# Editing a minibinder against ribosomal protein bS16

A surface that mixes charged and nonpolar side chains poses a chemical problem: a binder must displace water from the nonpolar parts without burying any charge that lacks a partner. The site studied here, on small ribosomal subunit protein bS16 of *Staphylococcus aureus*, set arginines and lysines beside leucine, tyrosines and prolines. All structures and outcomes below were computed, and none was tested experimentally.

Target sequence: MAVKIRLTRLGSKRNPFYRIVVADARSPRDGRIIEQIGTYNPTSANAPEIKVDEALALKWLNDGAKPTDTVHNILSKEGIMKKFDEQKKAK

Starting binder, 80 residues: MKYYGDKEALEKFYDLVSAVWDYGEENGIDSLDDIAATLTPYVKGGEETDPNLPEKVRKAIEEQPEEIREKLEELLEYIE

The predicted pose of the binder on its target:
Amino acid sequence: MAVKIRLTRLGSKRNPFYRIVVADARSPRDGRIIEQIGTYNPTSANAPEIKVDEALALKWLNDGAKPTDTVHNILSKEGIMKKFDEQKKAK
Amino acid sequence: MKYYGDKEALEKFYDLVSAVWDYGEENGIDSLDDIAATLTPYVKGGEETDPNLPEKVRKAIEEQPEEIREKLEELLEYIE
């Protein structure tokens, strides 16, 4: 089963808020998701706020889930992509 | 971003970003969704977040129909 890790937008035009979700790549974009692994609030008052459940992110990456470019950047900034790469090389 | 602190220009910027997101959602175009999501958090504080973002926008301008192309061209002006 092909799965993606992608953003879904909540909130409004001028105050967007995103969920980081795992979804089947074949599913419609209408909000059917397998699991939410985090949130991304780009308009938080102090700074962009990223919250990712690292264990869930690593689980789905190890299961073959493919992050979109923006999710990949988020996970990289959180150090999760580095950990994923290190786990693949370690035995 | 040149328009930081200009409320009217910032509102236009967010409207453009939202329109690009909506178009990507309606048409299943991941690259447009990525552009829109990347723009919002990183220009708010005046910091660049993806050095390749202008090139991604230029590529989208070449690839997308006129309906969204004009909005992408306006966005490019905000980030260059």
């Amino acid at each position: 089963m092909a799965v993606k890790i992608r953003l879904t937008r909540l909130g409004s035009k001028r105050n967007p808020f995103y969920r980081i979700v795992v979804a089947d790549a074949r599913s419609p974009r209408d909000g059917r998701i397998i699991e939410q692994i985090g949130t991304y609030n780009p308009t938080s008052a102090n700074a962009p706020e990223i919250k990712v459940d690292e264990a869930l992110a690593l689980k789905w990456l190890n299961d073959g889930a493919k992050p979109t470019d923006t999710v990949h950047n988020i996970l990289s900034k959180e150090g999760i992509m580095k950990k994923f790469d290190e786990q693949k090389k370690a035995k | 971003m040149k328009y930081y602190g200009d409320k009217e220009a910032l509102e236009k910027f967010y409207d453009l970003v939202s329109a690009v997101w909506d178009y990507g959602e309606e048409n299943g175009i991941d690259s447009l969704d990525d552009i829109a999501a990347t723009l919002t958090p990183y220009v708010k504080g005046g910091e660049e977040t993806d050095p390749n973002l202008p090139e991604k926008v230029r590529k989208a301008i070449e690839e997308q129909p006129e309906e969204i192309r004009e909005k992408l061209e306006e966005l490019l002006e905000y980030i260059e």

The binder met the target with two helices. On its first helix, W21 lay against target L7, T8, R9 and Y18, while D15, D22 and E25 paired with target R14, R9 and R29, respectively. Its second helix reached target Y40, P42 and T70. Each candidate was made from the best design so far, called the working design, and compared with it.

## E11D + A37V + T38M

Binder E11 rested against target R14, A37 only grazed target L7, Y18, Y40 and T70, and T38 hydrogen-bonded to target T70. The candidate ranked higher and became the working design.

V37 now packed against all four of those neighbors, while M38 gave up the hydrogen bond. Binder D11 gained a salt bridge to target R14 as binder D15 lost one. Valine's extra methyl groups plausibly filled a nonpolar hollow, although their effect was not isolated.

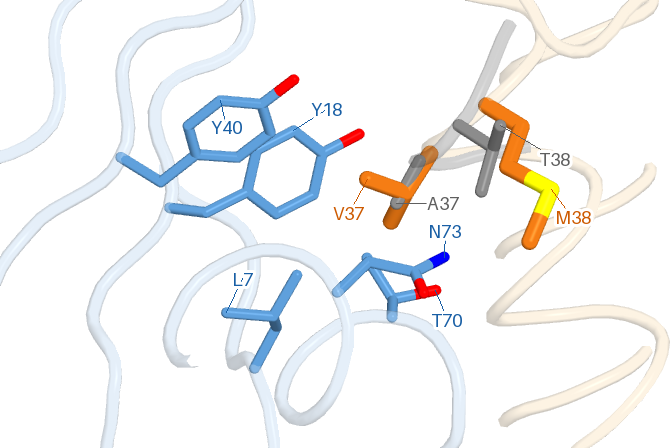
A37V and T38M near target L7, Y18, Y40 and T70, with old side chains in gray, new ones in orange and target residues in blue. Each close-up shows one of several predicted models, with close polar atoms joined by dashes; some don't hold up in repeat predictions, and the text doesn't count them.

## V17E + D34N

Binder V17 had no stable target contact, and D34 hydrogen-bonded to target T70 close to the like charge of target D69. The pair was predicted to be neutral and was not kept.

E17 formed a salt bridge with target R9, and N34 preserved the hydrogen bond without the charge. Losses elsewhere, including binder W21's contact with target T8, may have offset these gains.

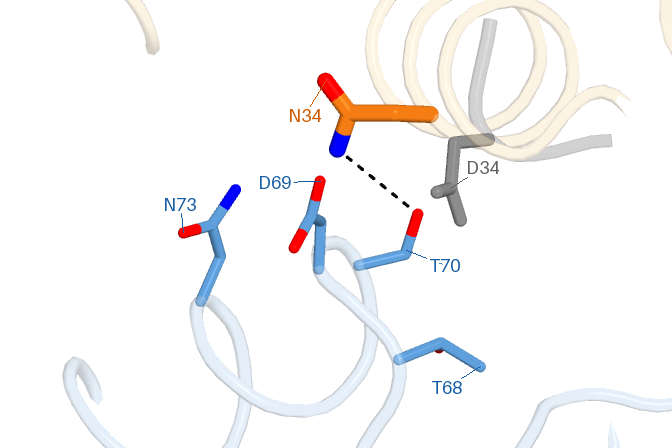
D34N beside target T68, D69, T70 and N73.

## G45Y + E73K

Neither G45, on the binder's second helix, nor E73, on its fourth, touched the target consistently. The candidate scored slightly above the working design and replaced it.

Y45 lay along target loop residues T43, N46, A47 and P48 and hydrogen-bonded to the backbone of target S44. Since K73 made no lasting contact, the added aromatic surface was the likelier contributor.

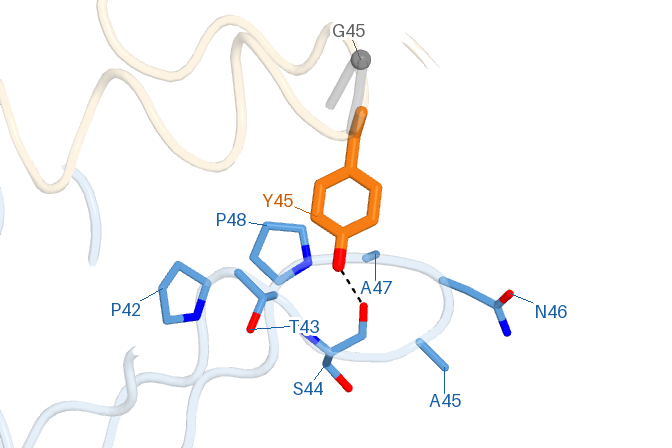
G45Y and the target loop from P42 to P48.

## Y14L + D33T + T40I

Binder Y14 contacted target R14 and T43, D33 formed salt bridges with target R6 and R29, and T40 touched target P42. Together the edits were predicted to improve binding, and all were carried forward.

L14 retained the contact with target R14, T33 hydrogen-bonded to target R29, and I40 stayed against target P42. Isoleucine may have suited the nonpolar proline ring better, but with salt bridges lost, the contacts did not fully explain the gain.

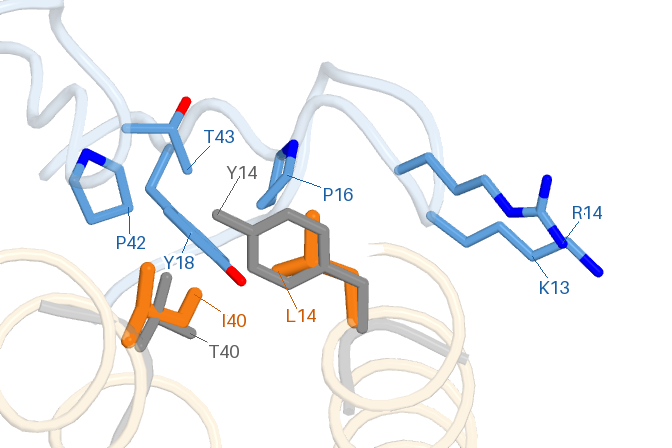
T40I and Y14L near target R14, P16, P42 and T43.

## A9V + S31A

Binder A9 and S31, on the first and second helices, lacked regular target partners. The candidate ranked level with the working design, which was retained.

Neither new side chain engaged the target, consistent with the unchanged standing.

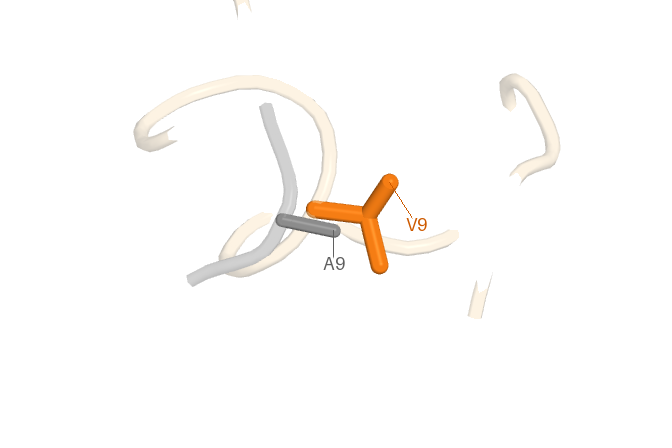
A9V, with no target residue near enough to draw.

## D6A + D15I + K44A

Binder loop residue D6 had no stable contact, D15 paired with target R14, and K44 packed against target T43 and hydrogen-bonded to its backbone. The edits were predicted to be neutral and were set aside.

I15 leaned on target R14, A44 let go of target T43, and binder D11 and E25 lost salt bridges. New contacts, from binder L14 to target P16 and binder E26 to target R29, may have compensated.

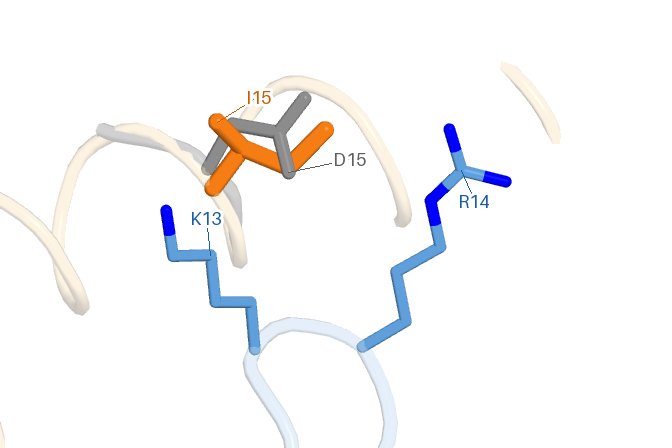
D15I beside target K13 and R14.

## K12R + L16I

K12 and L16 sat on the binder's first helix without engaging the target. This candidate scored about the same as the working design and was not adopted.

Both replacements conserved the original chemistry and stayed out of the interface, which probably explained their lack of effect.

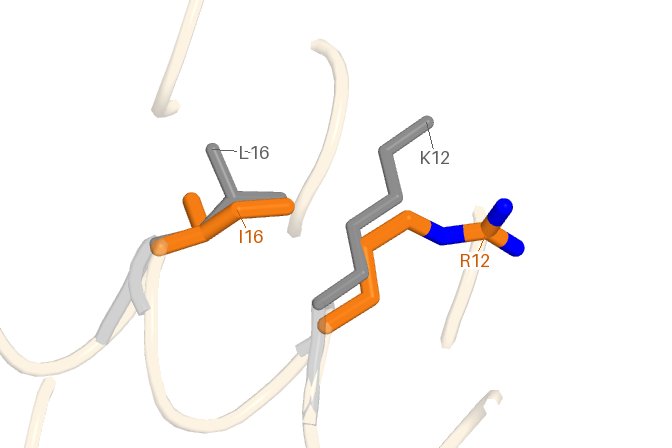
K12R and L16I, with no target residue within drawing distance.

## A9V + S31A + L39S + I79V

None of binder A9, S31, L39 and I79 made a persistent target contact. The candidate ranked slightly higher, and all four edits entered the working design.

The new residues made none either, although binder L14 picked up target P16. Because A9V + S31A had been neutral, the gain presumably required L39S, I79V or both. The contacts offered no clear reason, since the one with target P16 had also appeared in neutral candidates.

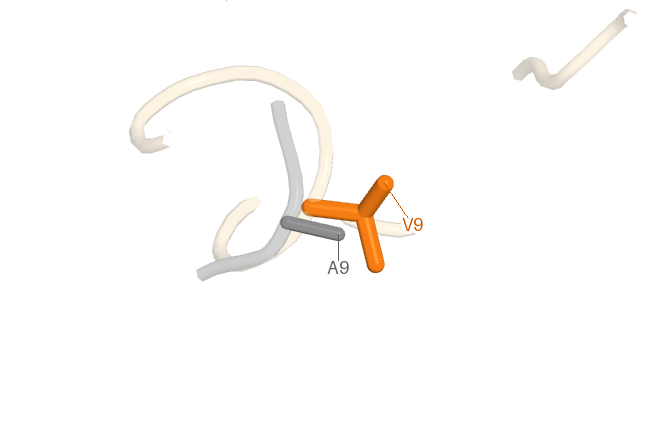
A9V, shown without target residues because none lay close enough.

## S18Q + W21V + P41D

Binder S18 hydrogen-bonded to target R9 and touched target K13, W21 covered target L7, T8, R9 and Y18, and P41 brushed target Y40, P42 and P48. The combination was predicted to impair binding and was dropped.

V21 reached only target R9 and Y18. Q18 kept the hydrogen bond and D41 added one to target Y40, but binder D22, E25 and D30 each lost a salt bridge. Valine probably could not replace the broad indole ring, though the other edits may have contributed.

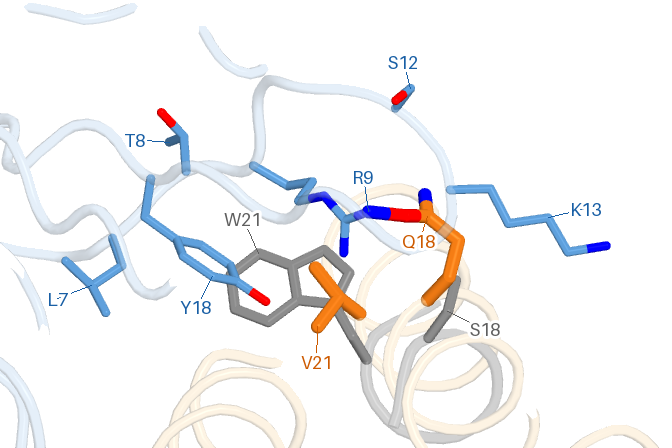
W21V and S18Q near target L7, T8, R9, K13 and Y18.

## L14Y + D15E

Binder L14 lay against target R14 and P16, and D15 formed a salt bridge with the same arginine. The candidate scored below the working design and was discarded.

E15 kept the salt bridge, while Y14 exchanged target P16 for T43, and binder K7 came near the like charge of target R14. Leucine had now been on the favored side of both comparisons with tyrosine, suggesting a better fit, though neither comparison isolated it.

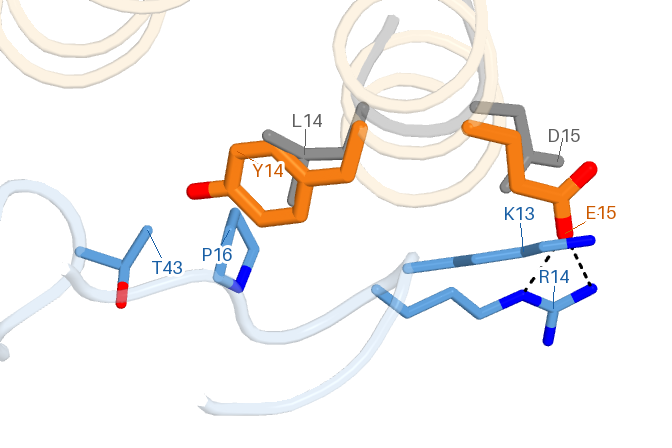
L14Y and D15E beside target K13, R14, P16 and T43.

## D11Q + D15Y + D34N + V37Y

Binder D11 and D15 both paired with target R14, D34 hydrogen-bonded to target D69 and T70, and V37 nestled among target L7, Y18, Y40 and T70. This candidate ranked far lower, so the working design stood.

The binder shifted on the target. Y37 now met target R6, L7, T68 and T70, Q11 hydrogen-bonded to target N15, Y15 lay against target K13 and R14, and N34 only skimmed target R29. Tyrosine may have been too large for valine's hollow, and removing both acids probably loosened the hold on target R14. D34N, tolerated earlier, was a less likely cause.

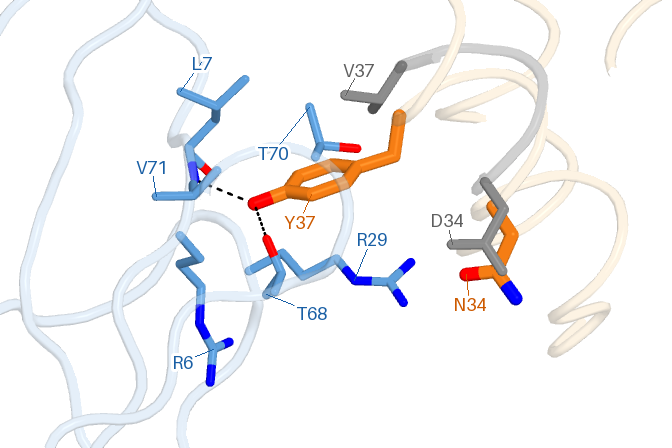
V37Y and D34N near target R6, L7, R29, T68 and T70, with the old binder superimposed on the new pose.

## D11E + E47L

Binder D11 paired with target R14, while loop residue E47 touched target P48 and formed a salt bridge with target K77. The edits were predicted to be slightly beneficial and were kept.

E11 preserved its salt bridge, and L47 retained only the proline contact. Binder M38 gained packing with target D69, and binder D50 a hydrogen bond to target N73. These additions, or a nonpolar partner for the proline, may have outweighed the lost ion pair.

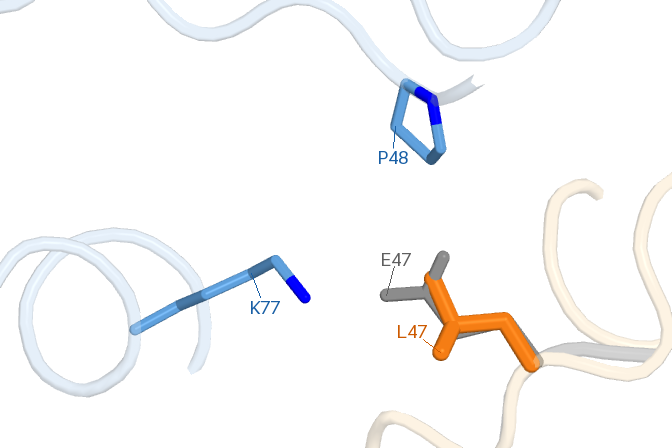
E47L near target P48 and K77.

## E25Q + P41K + K56N

Binder E25 formed salt bridges with target R6 and R29, P41 lightly touched target Y40, P42 and P48, and K56, on the third helix, paired with target D69. The candidate scored far below the working design and was rejected.

The binder could not be placed reliably, so no new contacts could be read. Neutralizing two salt-bridging residues and adding a lysine near a basic target were plausible causes that could not be separated.

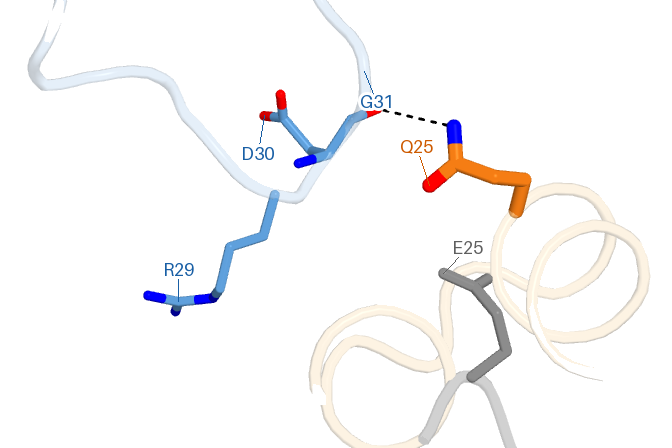
E25Q near target R29, D30 and G31, with the old binder overlaid on the new pose.

## T33D + D34T

By now binder T33 scarcely reached target R29, while D34 hydrogen-bonded to target T70 and the backbone of target D69. The pair was predicted to be neutral, leaving the working design unchanged.

D33 restored a salt bridge to target R29, and T34 kept a hydrogen bond to target T70. Better charge pairing may have balanced the lost backbone hydrogen bonds.

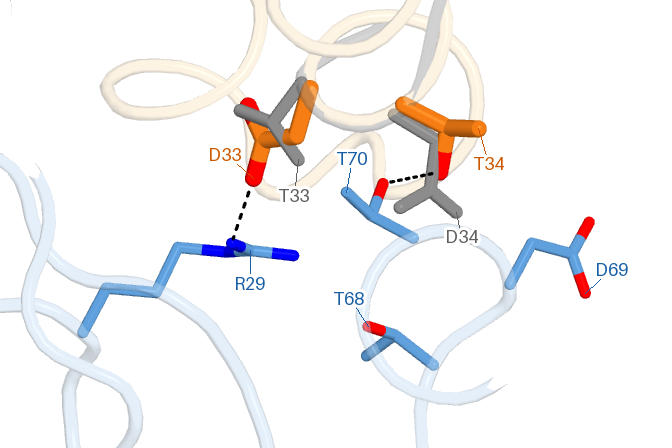
D34T and T33D beside target R29, T68, D69 and T70.

## L14H + W21E + G24E + D34N

Binder L14 touched target R14 and P16, W21 spanned target L7, T8, R9 and Y18, G24 grazed target R29, and D34 bonded to target D69 and T70. The edits were predicted to be strongly deleterious and were not retained.

No dependable arrangement of the complex emerged. Loss of the tryptophan was a likely cause, in line with the candidate containing W21V, though it was again not isolated. Extra negative charge did not rescue this candidate, despite the basic site.

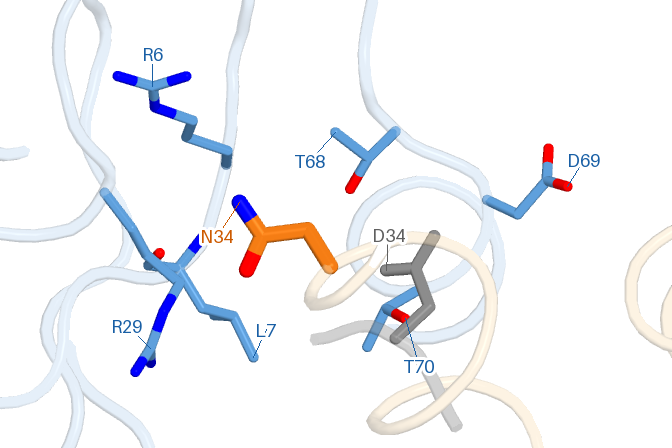
D34N with target R6, L7, R29, T68, D69 and T70.

## What the target wants from a binder

The best design overall came from the D11E + E47L candidate and ranked far higher than the start. It carried A9V + Y14L + S31A + D33T + A37V + T38M + L39S + T40I + G45Y + E47L + E73K + I79V, with position 11 back at glutamate.

Final sequence: MKYYGDKEVLEKFLDLVSAVWDYGEENGIDALTDIAVMSIPYVKYGLETDPNLPEKVRKAIEEQPEEIREKLKELLEYVE

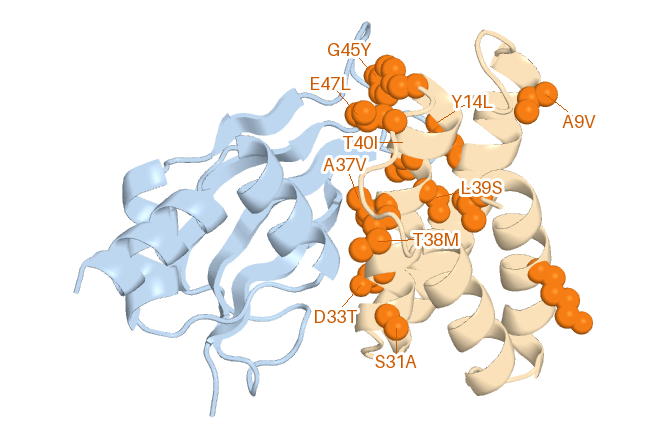
The final complex, with the target in pale blue, the binder in pale orange and side chains that differ from the start as orange spheres.

The predictions favored a nonpolar center, with a broad aromatic ring at binder position 21 over target L7, T8, R9 and Y18, and a compact valine at 37 among target L7, Y18, Y40 and T70. Binder L14, I40, Y45 and L47 extended this packing to target prolines P16, P42 and P48.

Around that center, the favored design matched charges. Binder acids at 11 and 15 faced target R14, while those at 22, 25 and 30 met target K4, R6, R9 and R29, and binder K56 paired with target D69. Binder position 34 accepted aspartate, asparagine or threonine, each able to hydrogen-bond to target T70.

Because edits came in groups, the cautions remain inferences. The predictions disfavored candidates that replaced binder W21, put a charge at 41, combined a bulky ring at 37 with loss of the acids at 11 and 15, or neutralized 25 and 56 together.